# Mutating a minibinder against an Arm DNA-binding domain

A tryptophan on a strand, with a methionine, a tyrosine and several basic residues nearby, marks this site on an Arm DNA-binding domain-containing protein from Neisseriales. All structures and binding outcomes here come from computation, not measurement.

Target: MPLTKLEVDKAKPKDDGKIAKIADGLGLSLWVMPNGAKYWRFKYRWAEKEKSLALGVYPEVSLKAARTKRDEARRILSSGTDPSLQRQNDKLARKMAEKKQL

Starting 76-residue binder: FRRVLRRLSSPQLRRLFRRTMRRLARSGSFEEVPDVYTEGIALLMREDQSDEEADDAVAAIVREARRVYRRVARAQ

Predicted structure:
């Protein structure tokens, strides 16, 4: 059952020091840390292992933005590429481009 | 914390986890513990990892923070 913005806003940490994980669907979940910080994660399988892609921190990354990122990751995965590896390569390339533009 | 460290799949996750645990263990005040804990979790959550790796690492960090917090409180 998809999350609403209200549910994301009201999501609370667990009392036991564990991560609270609340699913939106199609592999996207909101993770609430014991300190209350909220992160978006995309869960998928690669090479017989379960993996979780870090999609960012709420509210900097909105529910809508997280869904867009999840959908992009799903597309990359369906094309036969590990979205985690592709994202890391893209991130490195951007950082090197930023440094070179001085 | 060695059991958790051994289960982390990448050198970067292991470095971030070890650094966070070391900084927590060295914390000497009530103010330091929450800052180290929050920064450590934020750094780990930037990294791709399995659900199990994240669960284990966060649980270990919380346990260490509580242990250190109790130690600091007793020293008052």
């Amino acid at each position: 059952m998809p999350l609403t913005k209200l549910e994301v806003d009201k999501a609370k940490p667990k009392d036991d020091g564990k991560i609270a994980k609340i699913a939106d669907g199609l592999g996207l979940s909101l993770w609430v840390m014991p300190n209350g910080a909220k992160y978006w994660r995309f869960k998928y399988r690669w090479a017989e292992k379960e993996k979780s892609l870090a999609l960012g921190v709420y509210p900097e990354v909105s529910l809508k933005a997280a869904r867009t990122k999840r959908d992009e990751a799903r597309r990359i995965l369906s094309s036969g590429t590990d979205p985690s590896l592709q994202r890391q390569n893209d991130k490195l390339a951007r950082k090197m481009a930023e440094k070179k533009q001085l | 914390f060695r059991r958790v460290l051994r289960r982390l799949s990448s050198p970067q996750l292991r470095r971030l986890f070890r650094r966070t645990m070391r900084r927590l263990a060295r914390s000497g005040s009530f103010e330091e513990v929450p800052d180290v804990y929050t920064e450590g979790i934020a750094l780990l959550m930037r990294e791709d990892q399995s659900d199990e790796e994240a669960d284990d690492a966060v649980a270990a960090i919380v346990r260490e923070a509580r242990r250190v917090y109790r130690r600091v409180a007793r020293a008052q």

Mutations are always in the binder, and target residues are labelled as such. Each mutant is built on and compared with the current lead, initially the starting binder.

## Mutant 1

R46 (helix 3) grazes target A54, and R66 (helix 4) grazes target D15, D16 and G17. Which way does predicted affinity move with R to M at position 46 and R to L at position 66?

Result: Sharply downward, with no reliable pose. R66 may offer charge attraction to the acidic target loop, but either mutation could be responsible.

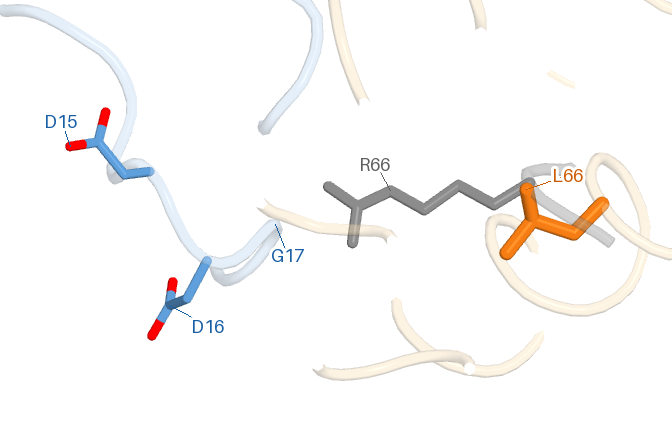
R to L at position 66 near target D15, D16 and G17, with the old side chain gray, the new one orange and target residues blue. Throughout, dashed lines are the polar contacts of just the one model drawn; the text follows the consensus of the predictions, so the two can differ.

## Mutant 2

Loop residue Q49 pairs backbones with target S52. D51 (helix 4) meets target W31 and salt-bridges target K21 and K43. How do Q to M at position 49 and D to E at position 51 compare with the current lead?

Result: The mutant probably outperforms it and becomes the current lead. M49 adds a backbone hydrogen bond to target R41. E51 keeps both salt bridges and rests against target K21, despite nearing the like-charged target E50. Either could help.

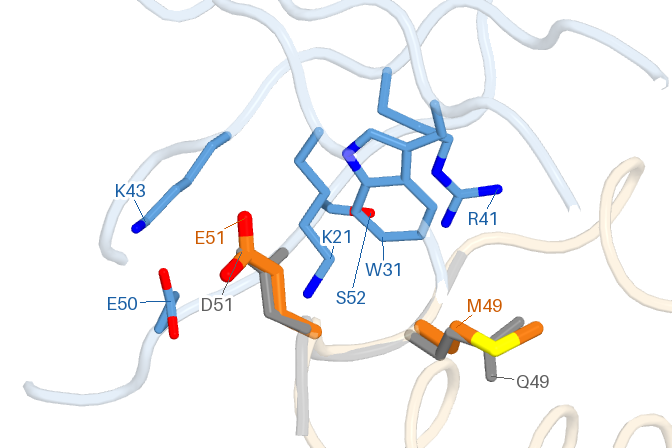
Q to M at position 49 and D to E at position 51, with target K21, R41, K43 and S52.

## Mutant 3

Loop residue S50 skims target E50, K51 and S52, while E51 bridges target K21 and K43. Is predicted binding up, down or flat after S to Y at position 50 and E to D at position 51?

Result: Far down, and no pose is trustworthy. The starting binder accommodates D51, which casts suspicion on the tyrosine without isolating it.

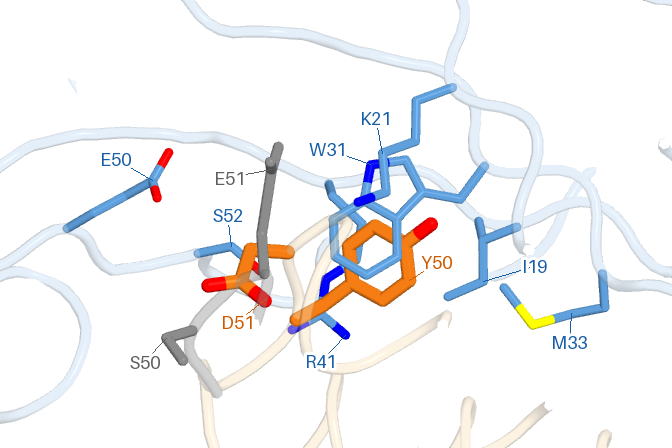
S to Y at position 50 and E to D at position 51, overlaid on the earlier pose near target K21, E50 and S52.

## Mutant 4

P34 (helix 3) makes no lasting target contact. How does P to S at position 34 alter modelled recognition?

Result: Recognition improves, making this the current lead. S34 also lacks steady contacts, and T38 loses its hydrogen bond to target N35, so contacts do not explain the gain. Removing proline may relax the helix.

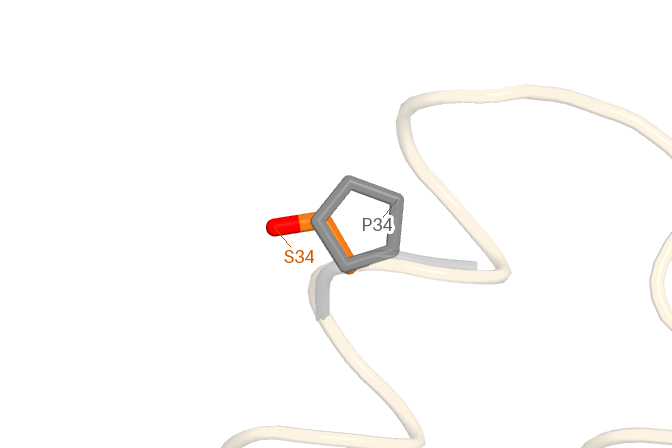
P to S at position 34, with no target residue close enough to draw.

## Mutant 5

Loop residue D48 lies against target L53, hydrogen-bonds to target S84 and the target A54 backbone, and salt-bridges target R87. How does D to A at position 48 fare in the prediction?

Result: It fares worse. A48 only brushes target R41, S52 and S84. Losing the carboxylate's polar network probably outweighs a new backbone hydrogen bond from M49 to target S52.

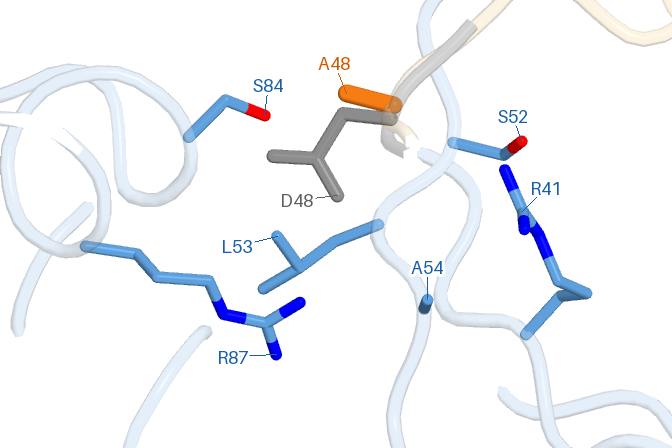
D to A at position 48, with target L53, A54, S84 and R87.

## Mutant 6

E51 touches target W31 and pairs its charge with target K21 and K43. Is predicted binding lost with E to H at position 51?

Result: Yes, it declines. H51 touches target W31 and K43 and hydrogen-bonds to target K21, but forms no salt bridge. These lysines appear to prefer an acid.

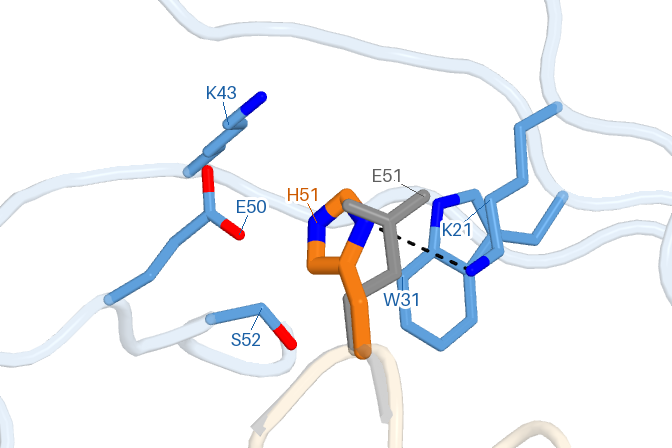
E to H at position 51, with target K21, W31 and K43.

## Mutant 7

R46 grazes target A54, and D55 (helix 4) salt-bridges target K21. Where does computed affinity go with R to Y at position 46 and D to E at position 55?

Result: Downward. Y46 makes only glancing contacts. E55 keeps the salt bridge and reaches target I19, hydrogen-bonding to its backbone. The contacts leave the decline unexplained.

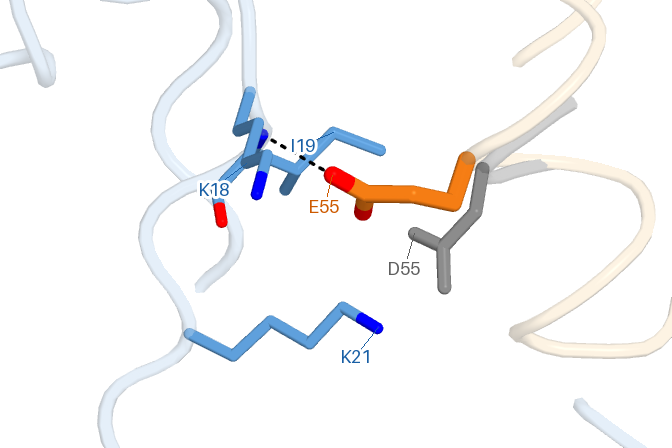
D to E at position 55, with target K18, I19 and K21.

## Mutant 8

Y37 (helix 3) leans on target N35 and hydrogen-bonds to its backbone. The backbone of loop residue E47 bonds to target R41. How do Y to N at position 37 and E to Y at position 47 measure up?

Result: The mutant probably underperforms the current lead by a wide margin. The pose shifts, N37 has no steady contact, and Y47 hardly reaches target R41. Either lost anchor could explain it.

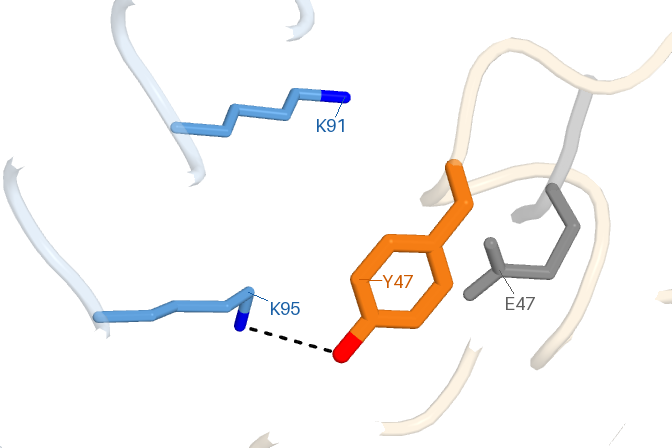
E to Y at position 47, with target K91 and K95.

## Mutant 9

D48 engages target S84 and R87, and the binder's A54 (helix 4) sits against target W31. Up, down or flat: predicted binding after D to R at position 48 and A to M at position 54?

Result: Far down. R48 loses the aspartate's network and approaches the like-charged target K51, while M54 still meets target W31. Backbone bonds from E47 and M49 disappear. Charge reversal is a plausible cause, though not isolated.

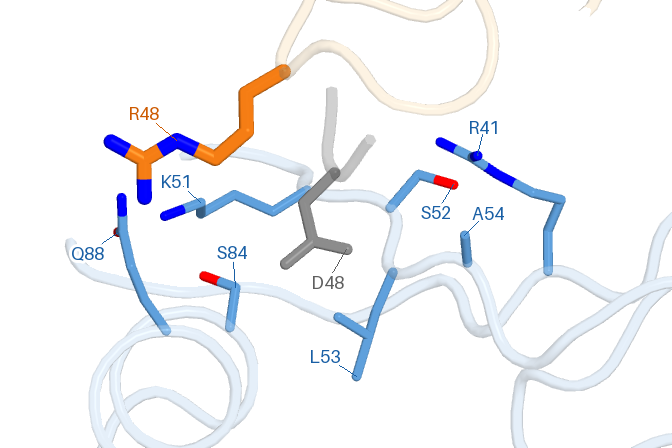
D to R at position 48, with target K51, S84 and Q88.

## Mutant 10

The current lead still has D48 bridging target R87 and its own A54 against target W31. What happens to modelled recognition with D to N at position 48 and A to L at position 54?

Result: It worsens greatly. N48 keeps contact with target L53 and A54 but loses the bonds to target S84 and R87. L54 touches target W31, while M49 loses its backbone pairing and E51 its bridge to target K43. Lost charge and added bulk may both contribute.

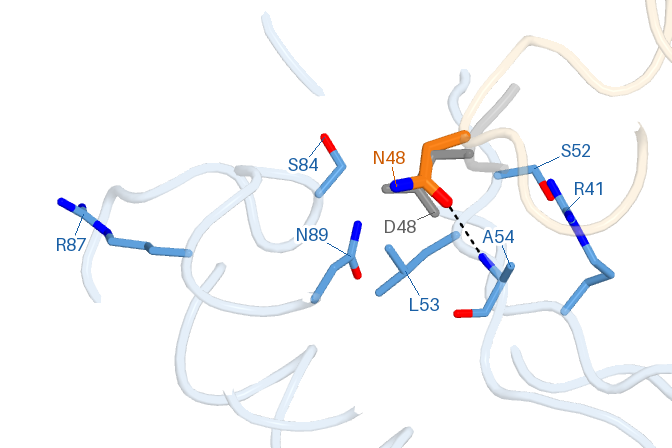
D to N at position 48, with target L53, A54, S84 and R87.

## Mutant 11

M45 (helix 3) nestles among target W31, M33 and Y39, its backbone bonded to target R41. R66 borders target D15 and D16. How do M to I at position 45 and R to Y at position 66 fare?

Result: Far worse in the prediction, which finds no dependable pose. Branched isoleucine may fit poorly where flexible methionine lies, but the loss of R66 could equally be responsible.

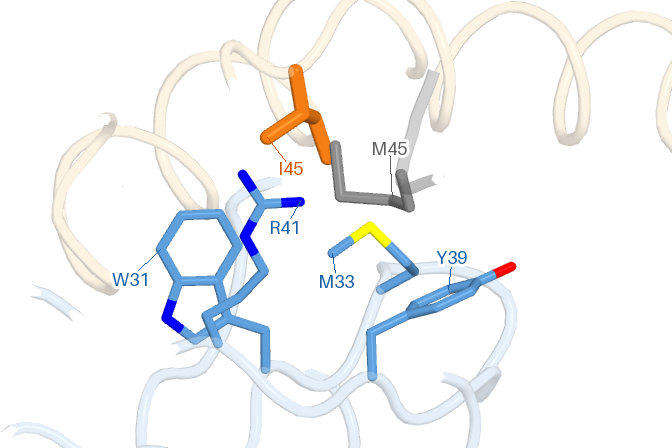
M to I at position 45, overlaid on the earlier pose with target W31, M33, Y39 and R41.

## Mutant 12

S50 skims target E50 and S52, and the binder's A54 touches target W31. Is computed binding lost with S to T at position 50 and A to Y at position 54?

Result: Yes, it declines steeply. T50 only grazes target E50. Y54 touches target W31 and hydrogen-bonds to target R41, but D48 loses target S84 and R87. The large ring may displace the binder's loop.

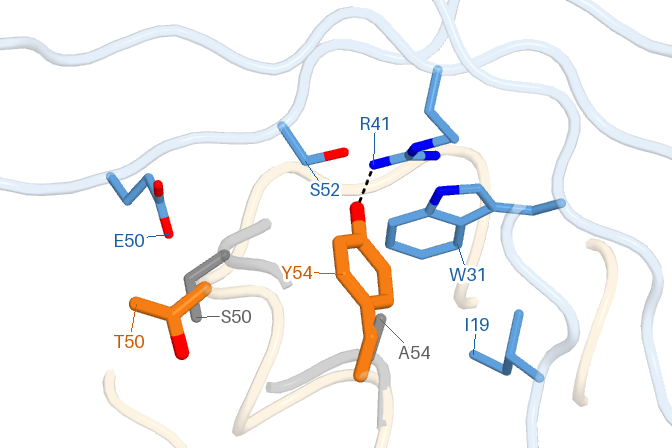
S to T at position 50 and A to Y at position 54, with target W31, R41 and E50.

## Mutant 13

E51 bridges target K21 and K43 and, like the binder's A54, touches target W31. Which way does predicted affinity move with E to A at position 51 and A to Y at position 54?

Result: Sharply downward. A51 loses both salt bridges. Y54 again bonds to target R41, and R66 gains a hydrogen bond to the target D15 backbone, but these evidently cannot compensate. Either mutation could drive the fall.

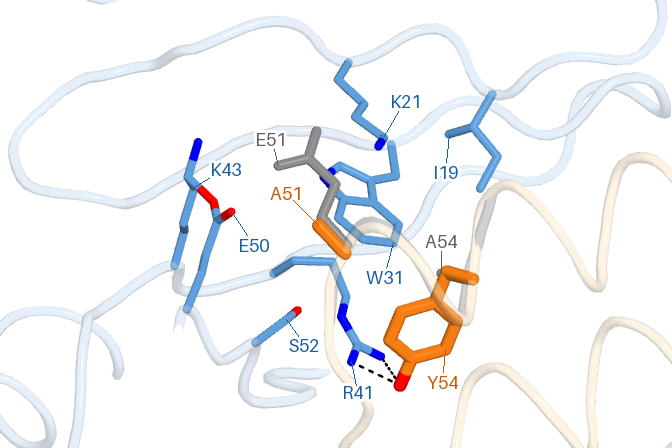
E to A at position 51 and A to Y at position 54, with target K21, W31, R41 and K43.

## Mutant 14

M45 lies against target W31, M33 and Y39. How does M to Q at position 45 compare with the current lead?

Result: It probably underperforms. Q45 retains target M33 and Y39 and adds a hydrogen bond to target R41, but loses target W31. Nonpolar contact with the tryptophan seems worth more than the added bond.

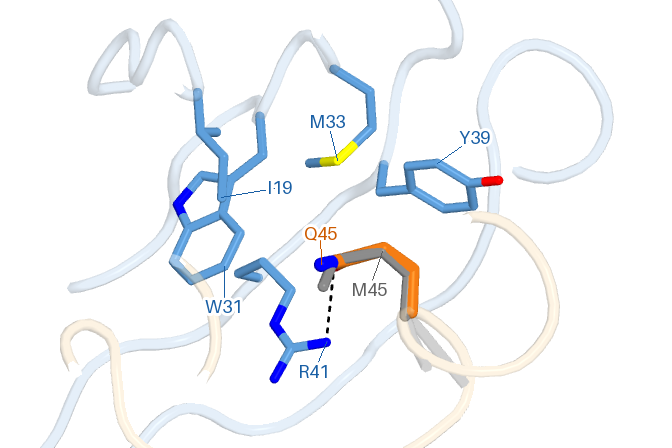
M to Q at position 45, with target W31, M33, Y39 and R41.

## Mutant 15

T38 (helix 3) grazes target N35, and S50 skims target E50 and S52. Is predicted binding up, down or flat after T to G at position 38 and S to L at position 50?

Result: Up, and this becomes the current lead. G38 stays marginal, while L50 rests against target K49, probably along its hydrocarbon stretch. I41 gains target Y39, and E51 pairs backbones with target E50, though it loses its bridge to target K43. Neither mutation can be credited alone.

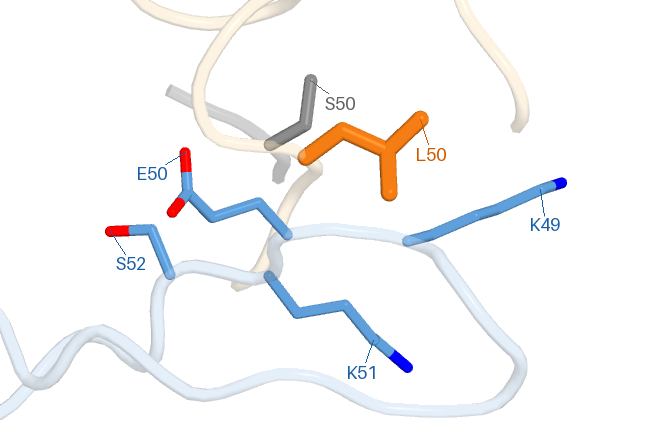
S to L at position 50, with target K49, E50, K51 and S52.

## Mutant 16

R46 only brushes target A54, as R66 does target D15, D16 and G17. How do R to K at position 46 and R to L at position 66 alter modelled recognition?

Result: It worsens greatly, leaving no credible pose. Lysine preserves the charge at position 46, so the inference points toward losing R66, still without isolating it.

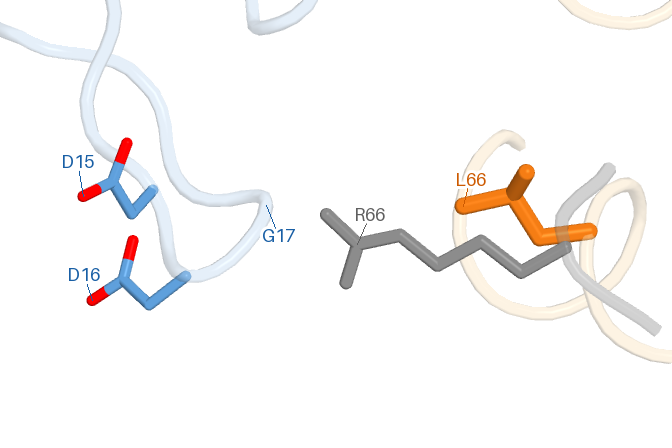
R to L at position 66, overlaid on the earlier pose near target D15, D16 and G17.

## Mutant 17

Y37 holds target N35, and M49 pairs backbones with target S52. How do Y to V at position 37 and M to F at position 49 fare?

Result: They are predicted to fare worse. F49 keeps the pairing and adds contact with target R41, but V37 makes no lasting contact. As in mutant 8, losing the tyrosine is a possible cause.

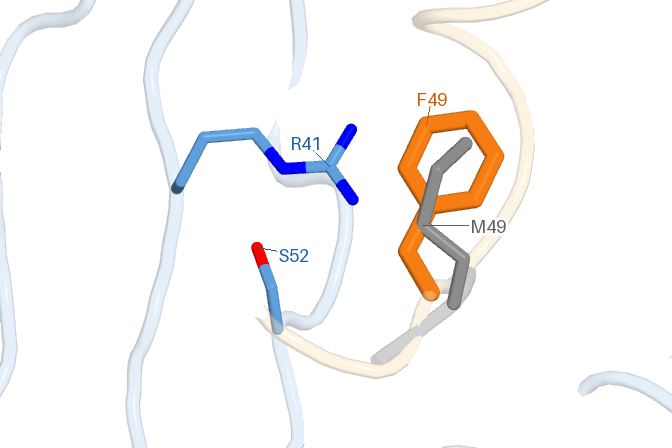
M to F at position 49, with target R41 and S52.

## Mutant 18

I41 (helix 3) contacts target M33 and Y39. E51 bridges target K21 and touches target W31, K43 and E50. Is predicted binding lost with I to P at position 41 and E to D at position 51?

Result: Yes, it declines steeply. P41 scarcely reaches target Y39 and may distort the helix. D51 bridges target K43 instead of K21 and hydrogen-bonds to target S52, while L50 loses target K49. Proline is the likelier cause, though it is not tested alone.

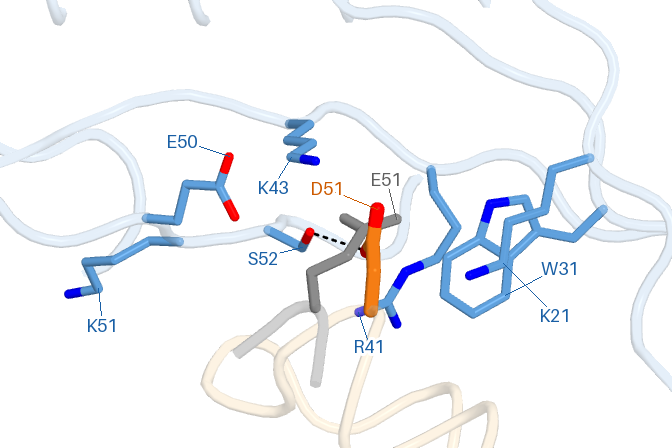
E to D at position 51, with target K21, W31, K43 and S52.

## What this target wants from a binder

Mutant 15 is the best design overall, with a confidently modelled interface and far better predicted binding than the start. It carries S34, G38, M49, L50 and E51.

Final binder: FRRVLRRLSSPQLRRLFRRTMRRLARSGSFEEVSDVYGEGIALLMREDMLEEEADDAVAAIVREARRVYRRVARAQ

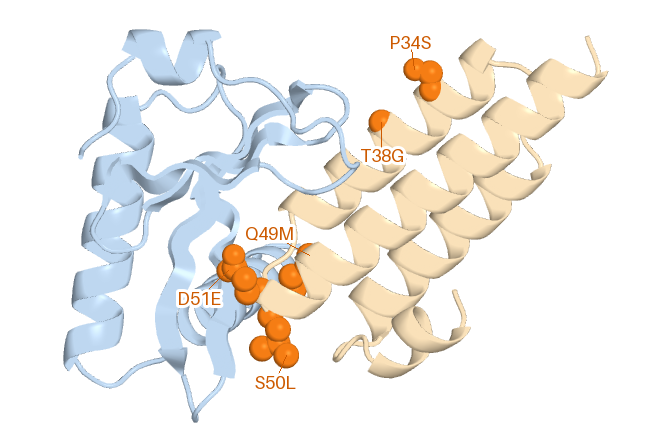
The final complex, with the target pale blue, the binder pale orange and side chains that differ from the start as orange spheres.

The predictions favor nonpolar cover for target W31, M33 and Y39, supplied by M45 and I41, with a small alanine at binder position 54. Nonpolar V58 and V62 extend the contact to target I19 and P34.

Around this patch, they favor acids: D48 for target S84 and R87, and E51 and D55 for target K21. The backbones of binder residues 45, 47, 49 and 51 hydrogen-bond to target R41, S52 and E50. Serine is preferred to proline at binder position 34. Paired mutations also support keeping Y37 against target N35, L50 against target K49, and R46 and R66 despite their faint contacts.

The clearest things to avoid, on these predictions, are removing the acid at position 48 or 51 and putting polar glutamine at position 45. Bulk at position 54 and proline at position 41 also look unfavorable, although each appears only alongside another mutation.